# Reshaping a minibinder against a flavodoxin domain

The binder covered a surface with two characters: a polar loop near the target's N-terminus, and a largely hydrophobic stretch formed by neighbouring loops and a helix. The target was a flavodoxin domain-containing protein from unclassified Eubacteriales, and the binder was a 65-residue miniprotein that met it mainly through its first and third helices.

Target sequence: MKTAIIYASKHGSVKRCVDLLKERMLGQVDSINIHEHPNPDIREYDYLIIGGSIYHNKIQKEIATFCITNSEILITKTLGLFISSALMDINEFKNNFPTKLINICKAKENLGYELYIHDFSILEKIMLNFVPEEYLNNYGIKINKVEKLIYDMGINNI

Starting binder: MKIIRISREDLDALVDLVFYAKGEEAARELREFRAAAGRDEDDDDIFEFDADAFESLLERLRARQ

Computed backbone of the complex, before any changes:
């Protein structure tokens, strides 16, 4: 059983989400950053996990394009979808992937978002002044959602 | 002078947070501030800011409306 995790991130929360997913999965797991490998051959994978960040209510363009371009083969796979978002709007999730993928996917989760700012004073000001109160109490990447995604996919975990 | 480094991805996420909290004008001010920032010499996706200037910006954004 082969799994690919498709993402587009160099320094951000999505990269951390991918690392957390990969750490928890048994079997062959390839993480593919489509910034570096824009046209990966996904024919050999049994399981696909695809995700990205939400900016201004839209998933990263690279991820949206990948989903559209590959939708015919993606619907033949065991598919999981995720977003990484500090704002928890379920409509944003559903509006950011082709409907056919939403309909057949085995898992869909918002894994949360975490800022990597190494000045504590600045990070604290951002958190207190611009993060919605309901998210502030549950700030960061949601490990339980990472685990739920793996479970819903039917992937053996560590 | 203290320099802070923030990724393009984190700045994009911050723009969204500021837009949600304070609206389009505040988000635009942050985007303009980013546009004037220097970049890390070896990594085009890392922005460098004077920490005091960045904190002053955050206070101005917080105080809007």
């Amino acid at each position: 059983m082969k799994t690919a995790i498709i993402y587009a991130s160099k320094h951000g929360s999505v990269k951390r989400c991918v690392d957390l997913l990969k750490e928890r999965m048994l079997g062959q797991v390839d993480s593919i950053n489509i910034h570096e490998h824009p046209n990966p051959d996904i024919r050999e994978y049994d399981y696909l996990i695809i995700g990205g960040s939400i900016y201004h209510n839209k998933i990263q363009k690279e991820i949206a394009t990948f989903c559209i371009t590959n939708s015919e083969i993606l619907i033949t796979k065991t598919l999981g979808l995720f977003i990484s978002s500090a704002l928890m709007d379920i409509n944003e999730f559903k509006n950011n992937f082709p409907t056919k993928l939403i309909n057949i996917c085995k898992a869909k989760e918002n894994l949360g978002y975490e800022l990597y700012i190494h000045d504590f004073s600045i990070l604290e000001k951002i958190m207190l002044n611009f993060v919605p109160e309901e998210y502030l109490n549950n700030y960061g990447i949601k490990i339980n959602k990472v685990e739920k995604l793996i479970y819903d996919m039917g992937i053996n975990n560590i | 002078m203290k320099i802070i480094r923030i990724s393009r991805e984190d700045l994009d996420a911050l723009v969204d947070l500021v837009f949600y909290a304070k609206g389009e004008e505040a988000a635009r001010e942050l985007r303009e501030f980013r546009a004037a920032a220097g970049r890390d010499e070896d990594d085009d996706d890392i922005f460098e800011f004077d920490a005091d200037a960045f904190e002053s910006l955050l206070e101005r954004l917080r105080a809007r409306q």

All structures and shifts in binding described here were computed, and none was checked by measurement. Each trial altered the current lead, initially the starting binder. Residues belong to the binder unless marked as the target's.

## Trial 1

The sequence containing arginine in place of Leu17 and glutamate in place of Ala21 was predicted to bind more loosely. On the first helix, Leu17 had rested against target Leu87 and Val131; arginine instead reached the target's Phe130 backbone and Tyr135. Glu21 lay against target Phe130 and Pro132. Charges probably suited this greasy patch poorly.

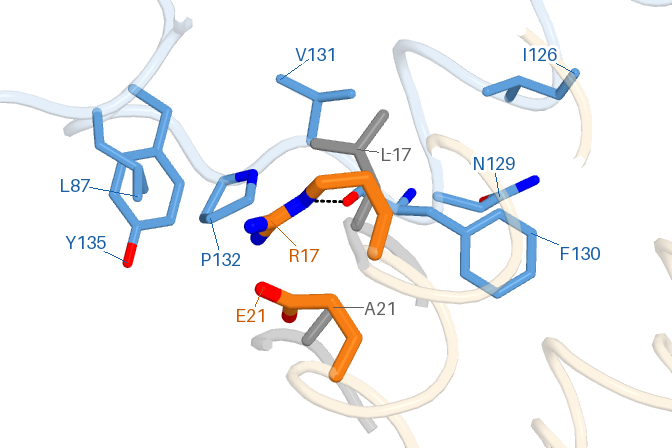
Arginine in place of Leu17 and glutamate in place of Ala21 near target Leu87 and Phe130, with old side chains gray, new ones orange and target residues blue. Throughout, dashed lines are the polar contacts of just the one model drawn; only those that persist from model to model count as bonds in the text.

## Trial 2

Following the introduction of proline in place of Leu14 and arginine in place of Leu61, predicted binding was greatly reduced. The leucines had covered target Ile126 and Phe130, respectively. The variant could not be placed reliably, so contacts offered no explanation, although proline often disrupts helices.

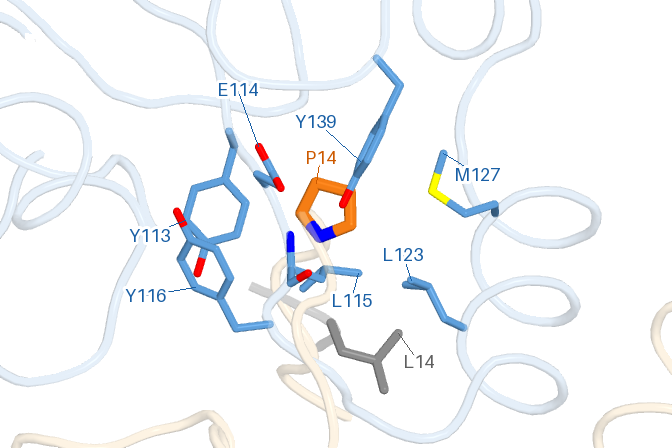
Proline in place of Leu14, overlaid on the earlier pose near target Leu115 and Met127.

## Trial 3

The computed outcome of asparagine in place of Asp12 and alanine in place of Arg62 was a more stable complex. Asn12 kept the contact with target Tyr55. On the third helix, Ala62 retained target Asn129 and added Phe130, while Glu59 gained a salt bridge to target Lys125. Removing the bulky arginine may have let this helix settle. Both changes were carried forward.

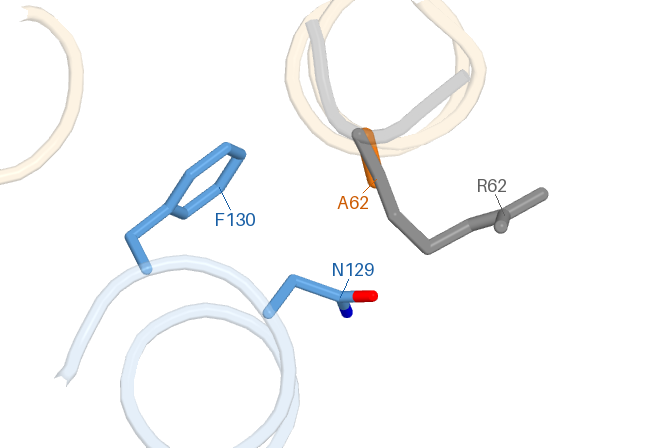
Alanine in place of Arg62, beside target Asn129 and Phe130.

## Trial 4

With asparagine in place of Lys2 and aspartate in place of Glu59, predicted binding held about steady. Position 2 lost its salt bridge to target Asp119, suggesting that this pairing mattered little, while Asp59 preserved the bridge to target Lys125. Neither change was kept.

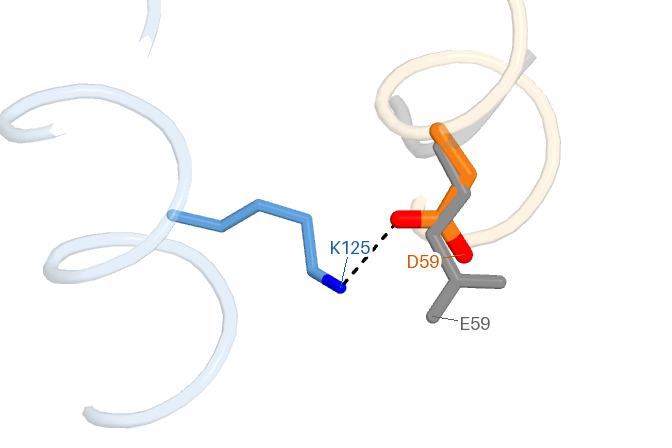
Aspartate in place of Glu59, beside target Lys125.

## Trial 5

Modelling put isoleucine in place of Leu14, with arginine in place of Val15, above the current lead. Ile14 touched target Leu115 as well as Ile126. Val15 had lacked a stable partner, whereas arginine hydrogen-bonded to target His56. Either the broader hydrophobic contact or the new bond could have helped, and both changes were kept.

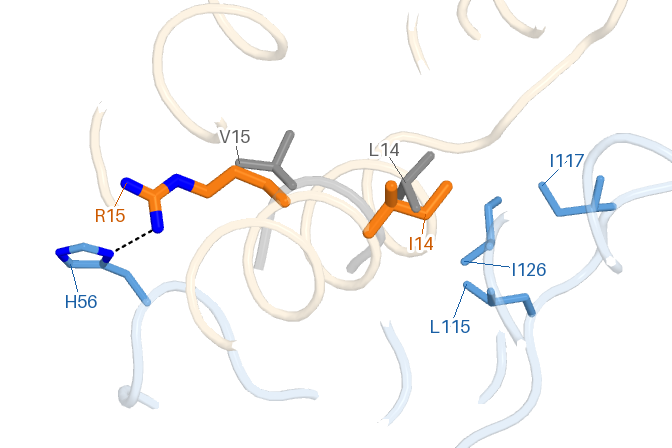
Isoleucine in place of Leu14 and arginine in place of Val15, near target His56, Leu115 and Ile126.

## Trial 6

The sequence containing aspartate in place of Glu9 and serine in place of Ala21 was predicted to bind about as tightly as the current lead. At the polar loop, the shorter Asp9 kept a hydrogen bond to target Ser9 but lost those to target Gly12, Ser13 and Ser53. Ser21 still touched target Phe130. Preserving charge at 9 and small size at 21 may have sufficed. Neither change was adopted.

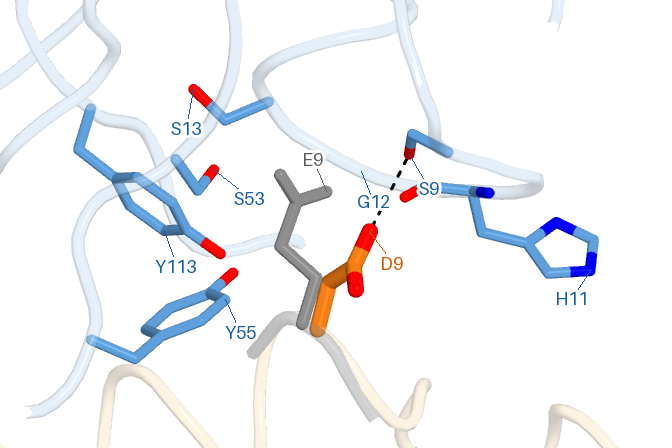
Aspartate in place of Glu9, near target Ser9, Gly12 and Ser53.

## Trial 7

With methionine in place of both Ile4 and Asp10, predicted binding was reduced. On the first strand, Met4 kept the contact with target Ile122. Met10 lay along target Leu115, Tyr116 and Ile117 but gave up aspartate's hydrogen bonds to the target's Tyr113 and Tyr116 backbone. The added packing apparently did not repay that loss.

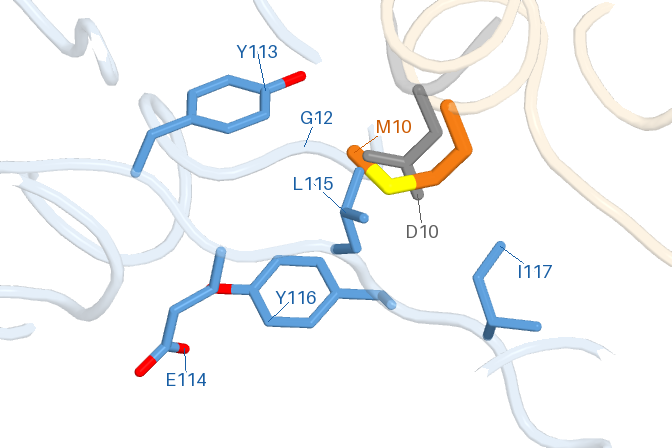
Methionine in place of Asp10, near target Tyr113, Leu115 and Tyr116.

## Trial 8

The predicted outcome of valine in place of Ala13 and aspartate in place of Glu59 was a stabilized complex. Alanine had touched only target Tyr113; the larger valine also reached target Tyr55 and Leu115, plausibly filling spare hydrophobic space. Asp59 maintained the bridge to target Lys125. Both changes entered the current lead, although neither was tested alone.

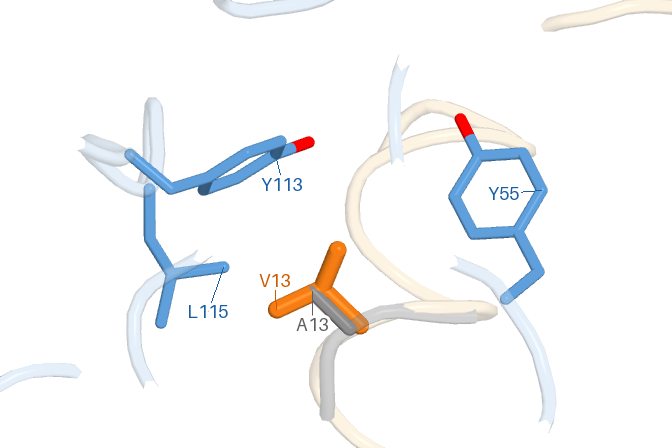
Valine in place of Ala13, among target Tyr55, Tyr113 and Leu115.

## Trial 9

For glutamine in place of Glu9 and valine in place of Ile14, predicted binding worsened sharply. Glu9 had hydrogen-bonded to the backbone of target Lys10, His11 and Gly12, whereas glutamine bonded only to target Ala8 and Ser9. Backbone NH groups in such loops often cradle anions, so a neutral amide may have been a poor substitute. The smaller Val14 still touched target Leu115 and Ile126.

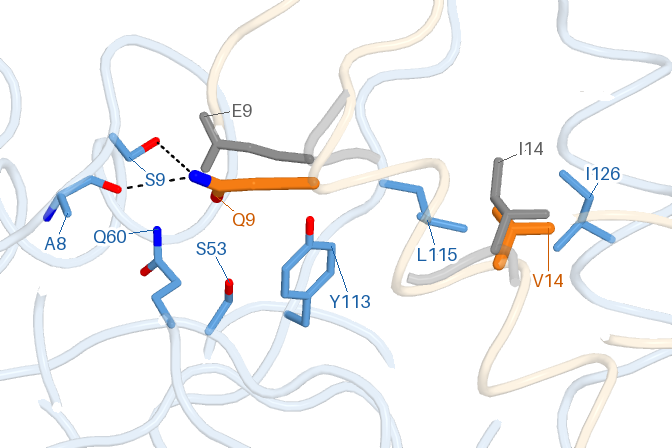
Glutamine in place of Glu9 and valine in place of Ile14, near target Ala8, Ser9, Leu115 and Ile126.

## Trial 10

Modelling put valine in place of Asp10, with leucine in place of Asp59, far below the current lead. Val10 traded hydrogen bonds to target Tyr113 and Tyr116 for contact with target Ile117. Leu59 met target Ile126 instead of pairing with target Lys125. Both acids had probably supplied polar interactions that hydrocarbon could not replace.

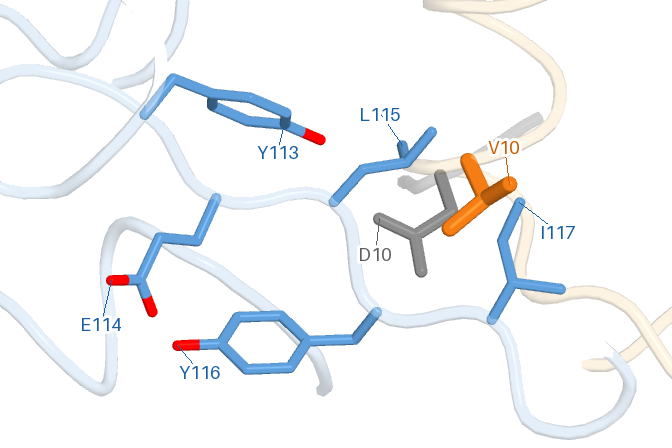
Valine in place of Asp10, near target Tyr113, Leu115 and Ile117.

## Trial 11

The sequence containing leucine in place of Glu9 and lysine in place of Val13 was predicted to bind more loosely. Leu9 left the polar loop for target Gln60. Lys13 hydrogen-bonded to target Ser53 and Ser84 but lost valine's contacts with target Tyr55 and Leu115. Vacating the loop and crowding a charge into the interface could each have been costly.

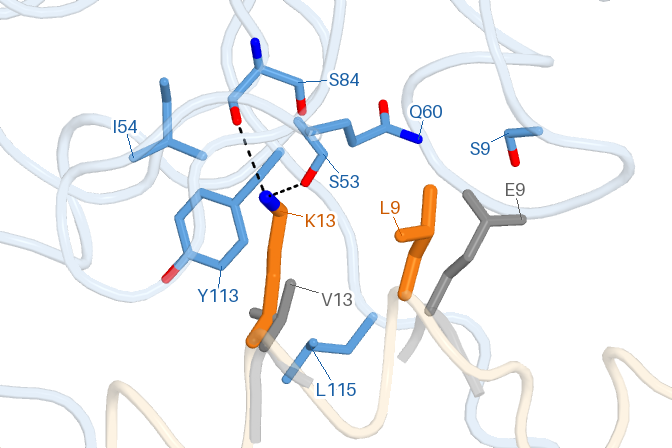
Leucine in place of Glu9 and lysine in place of Val13, near target Ser53, Gln60 and Tyr113.

## Trial 12

Following the introduction of asparagine in place of Ile14 and aspartate in place of Val18, predicted binding fell steeply. Asn14 only grazed target Leu115 and Ile126, where isoleucine had packed, and Asp18 replaced a nonpolar contact with a charge against target Phe130. Polar groups here likely shed water without finding compensating partners.

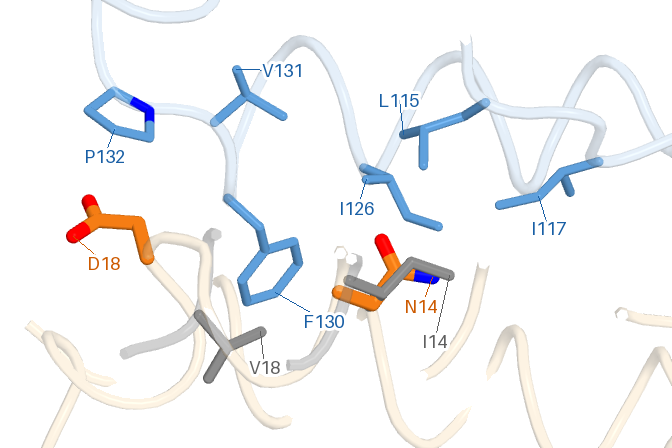
Asparagine in place of Ile14 and aspartate in place of Val18, near target Leu115, Ile126 and Phe130.

## Trial 13

The computed outcome of glutamine in place of Asp16 and valine in place of Ile46 was a less stable complex. Gln16 retained target Tyr55 and the bond to the target's His56 backbone, adding target Leu87. On the second strand, Val46 still met target His11. Glu9 lost its bond to target Gly12, but the contacts did not clearly explain the decline.

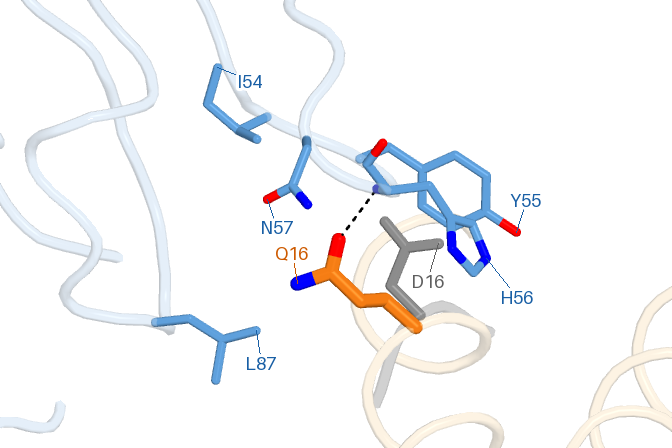
Glutamine in place of Asp16, near target Tyr55, His56 and Leu87.

## Trial 14

With serine in place of Asp43 and lysine in place of Phe54, predicted binding worsened greatly. Asp43, in a loop, had paired with target Lys10 and His11, and Phe54, on the third helix, had covered target Ile122. No trustworthy arrangement emerged for the variant, so blaming the lost charge or aromatic ring remained conjecture.

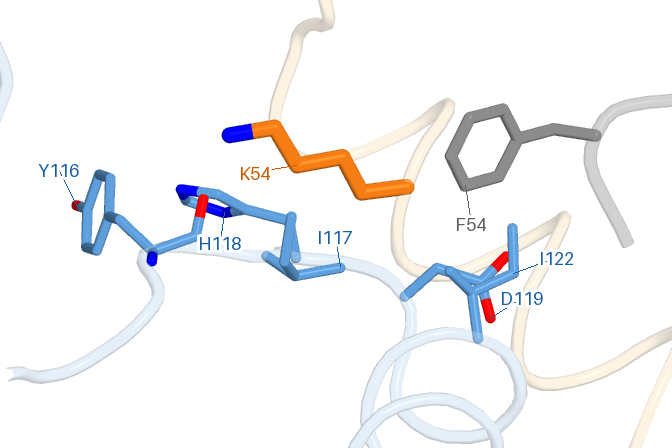
Lysine in place of Phe54, overlaid on the earlier pose near target Ile117 and Ile122.

## Trial 15

Modelling put phenylalanine in place of Leu17, with arginine in place of Phe54, far below the current lead. Phe17 added target Ala86 and Leu115 to leucine's partners, while Arg54 stayed against target Ile122. However, Glu9 lost bonds to the polar loop and Asp43 lost its salt bridge. Extra bulk may have shifted the binder, or arginine may have suited its hydrophobic neighbour poorly.

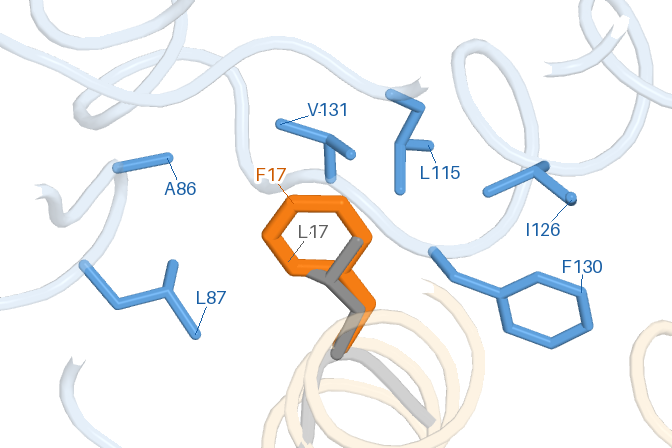
Phenylalanine in place of Leu17, among target Ala86, Leu87, Leu115 and Phe130.

## Trial 16

The sequence containing histidine in place of Ser7 and leucine in place of Glu9 was predicted to bind much more loosely. On the first strand, His7 kept the contact with target His11. Leu9 again abandoned the loop for target Gln60, and Asp43 lost its bridge to target Lys10. This strengthened the inference that the loop preferred an acid at position 9.

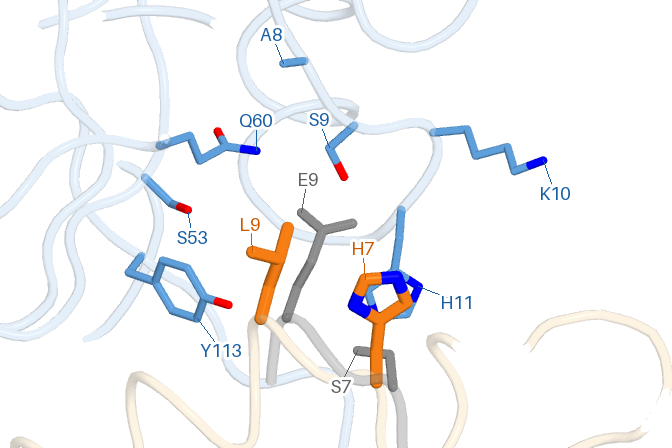
Histidine in place of Ser7 and leucine in place of Glu9, near target Lys10, His11 and Gln60.

## Trial 17

With leucine in place of Asp16 and isoleucine in place of Asp43, predicted binding was reduced. Leu16 touched target His56 and Leu87 but could not reproduce aspartate's hydrogen bond. Ile43 lost target Lys10 and His11 and found no lasting partner. Either polar loss could have been responsible.

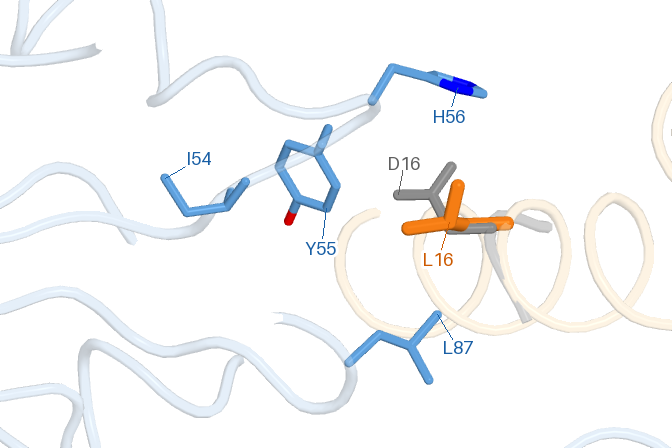
Leucine in place of Asp16, near target Tyr55, His56 and Leu87.

## Trial 18

The predicted outcome of arginine in place of Asp16 and lysine in place of Asp59 was a strongly destabilized complex. Arg16 left target Tyr55 and His56 for target Ile54, Ser85 and a salt bridge with Glu92. Lys59 set a positive charge beside target Lys125, probably turning attraction into repulsion. Glu9 also shifted within the polar loop.

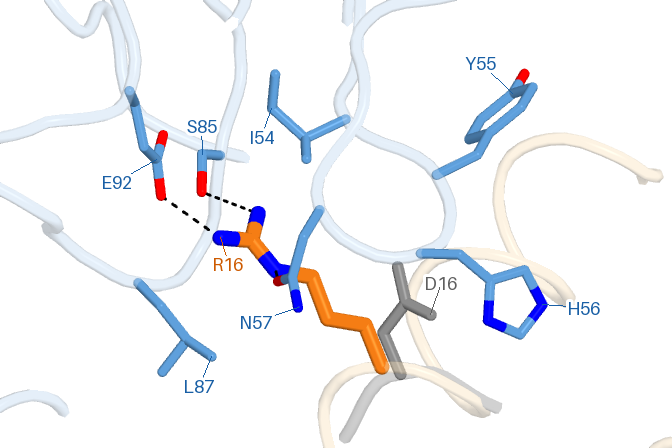
Arginine in place of Asp16, near target Ile54, Ser85 and Glu92.

## Trial 19

For arginine in place of Val18 and valine in place of Ala21, predicted binding worsened sharply. Arg18 remained against target Phe130, Val21 moved from that ring to target Pro132, and Leu17 lost target Leu87. Larger side chains, one of them charged, may have disturbed the close fit of the first helix.

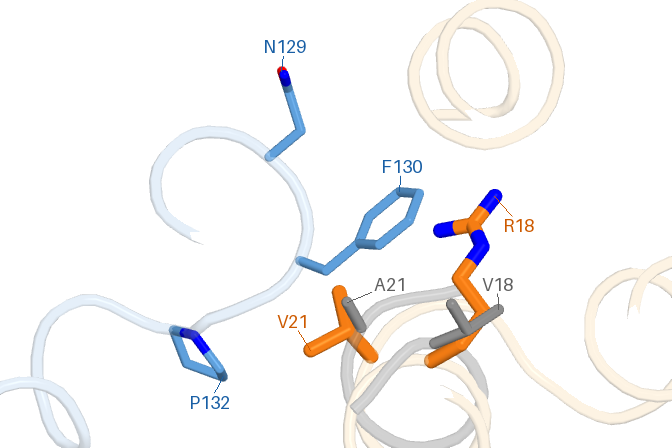
Arginine in place of Val18 and valine in place of Ala21, near target Phe130 and Pro132.

## The resulting design and the target's preferences

The best design was the one from trial 8, predicted to bind far better than the start, with a confidently modelled interface. It carried Asn12, Val13, Ile14, Arg15, Asp59 and Ala62, although Arg15 no longer showed a steady contact with the target.

Final binder: MKIIRISREDLNVIRDLVFYAKGEEAARELREFRAAAGRDEDDDDIFEFDADAFESLLDRLAARQ

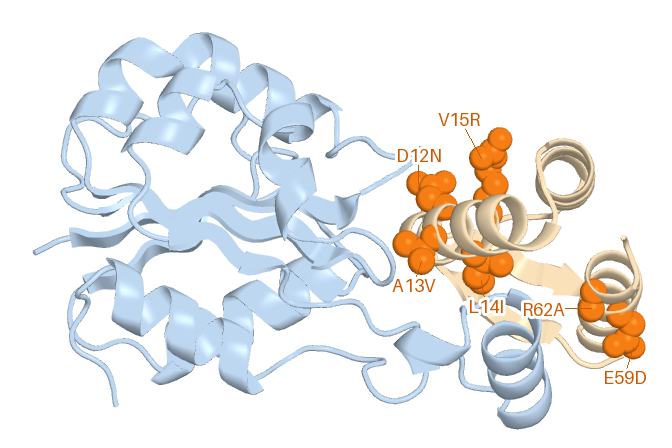
The final complex, with the target pale blue, the binder pale orange and side chains differing from the start as orange spheres.

Because changes came in pairs, the preferences at single positions remained inferences. At the polar sites, the predictions favored acids: glutamate or aspartate at 9 for the target loop around Ser9, Asp10 for target Tyr113 and Tyr116, Asp16 for target His56, Asp43 for target Lys10, and either acid at 59 for target Lys125.

Across the hydrophobic surface, they favored nonpolar side chains of fitting size: valine at 13 and isoleucine at 14 around target Leu115, Leu17 and Val18 against target Phe130, and Phe54 on target Ile122. Leu58 and Leu61 extended that packing, with small residues at 21 and 62 beside target Phe130.

The predictions disfavored neutralizing or reversing the acids, putting charges on the hydrophobic face, and placing proline within the first helix. They also argued against gaining extra packing at the expense of an existing polar anchor.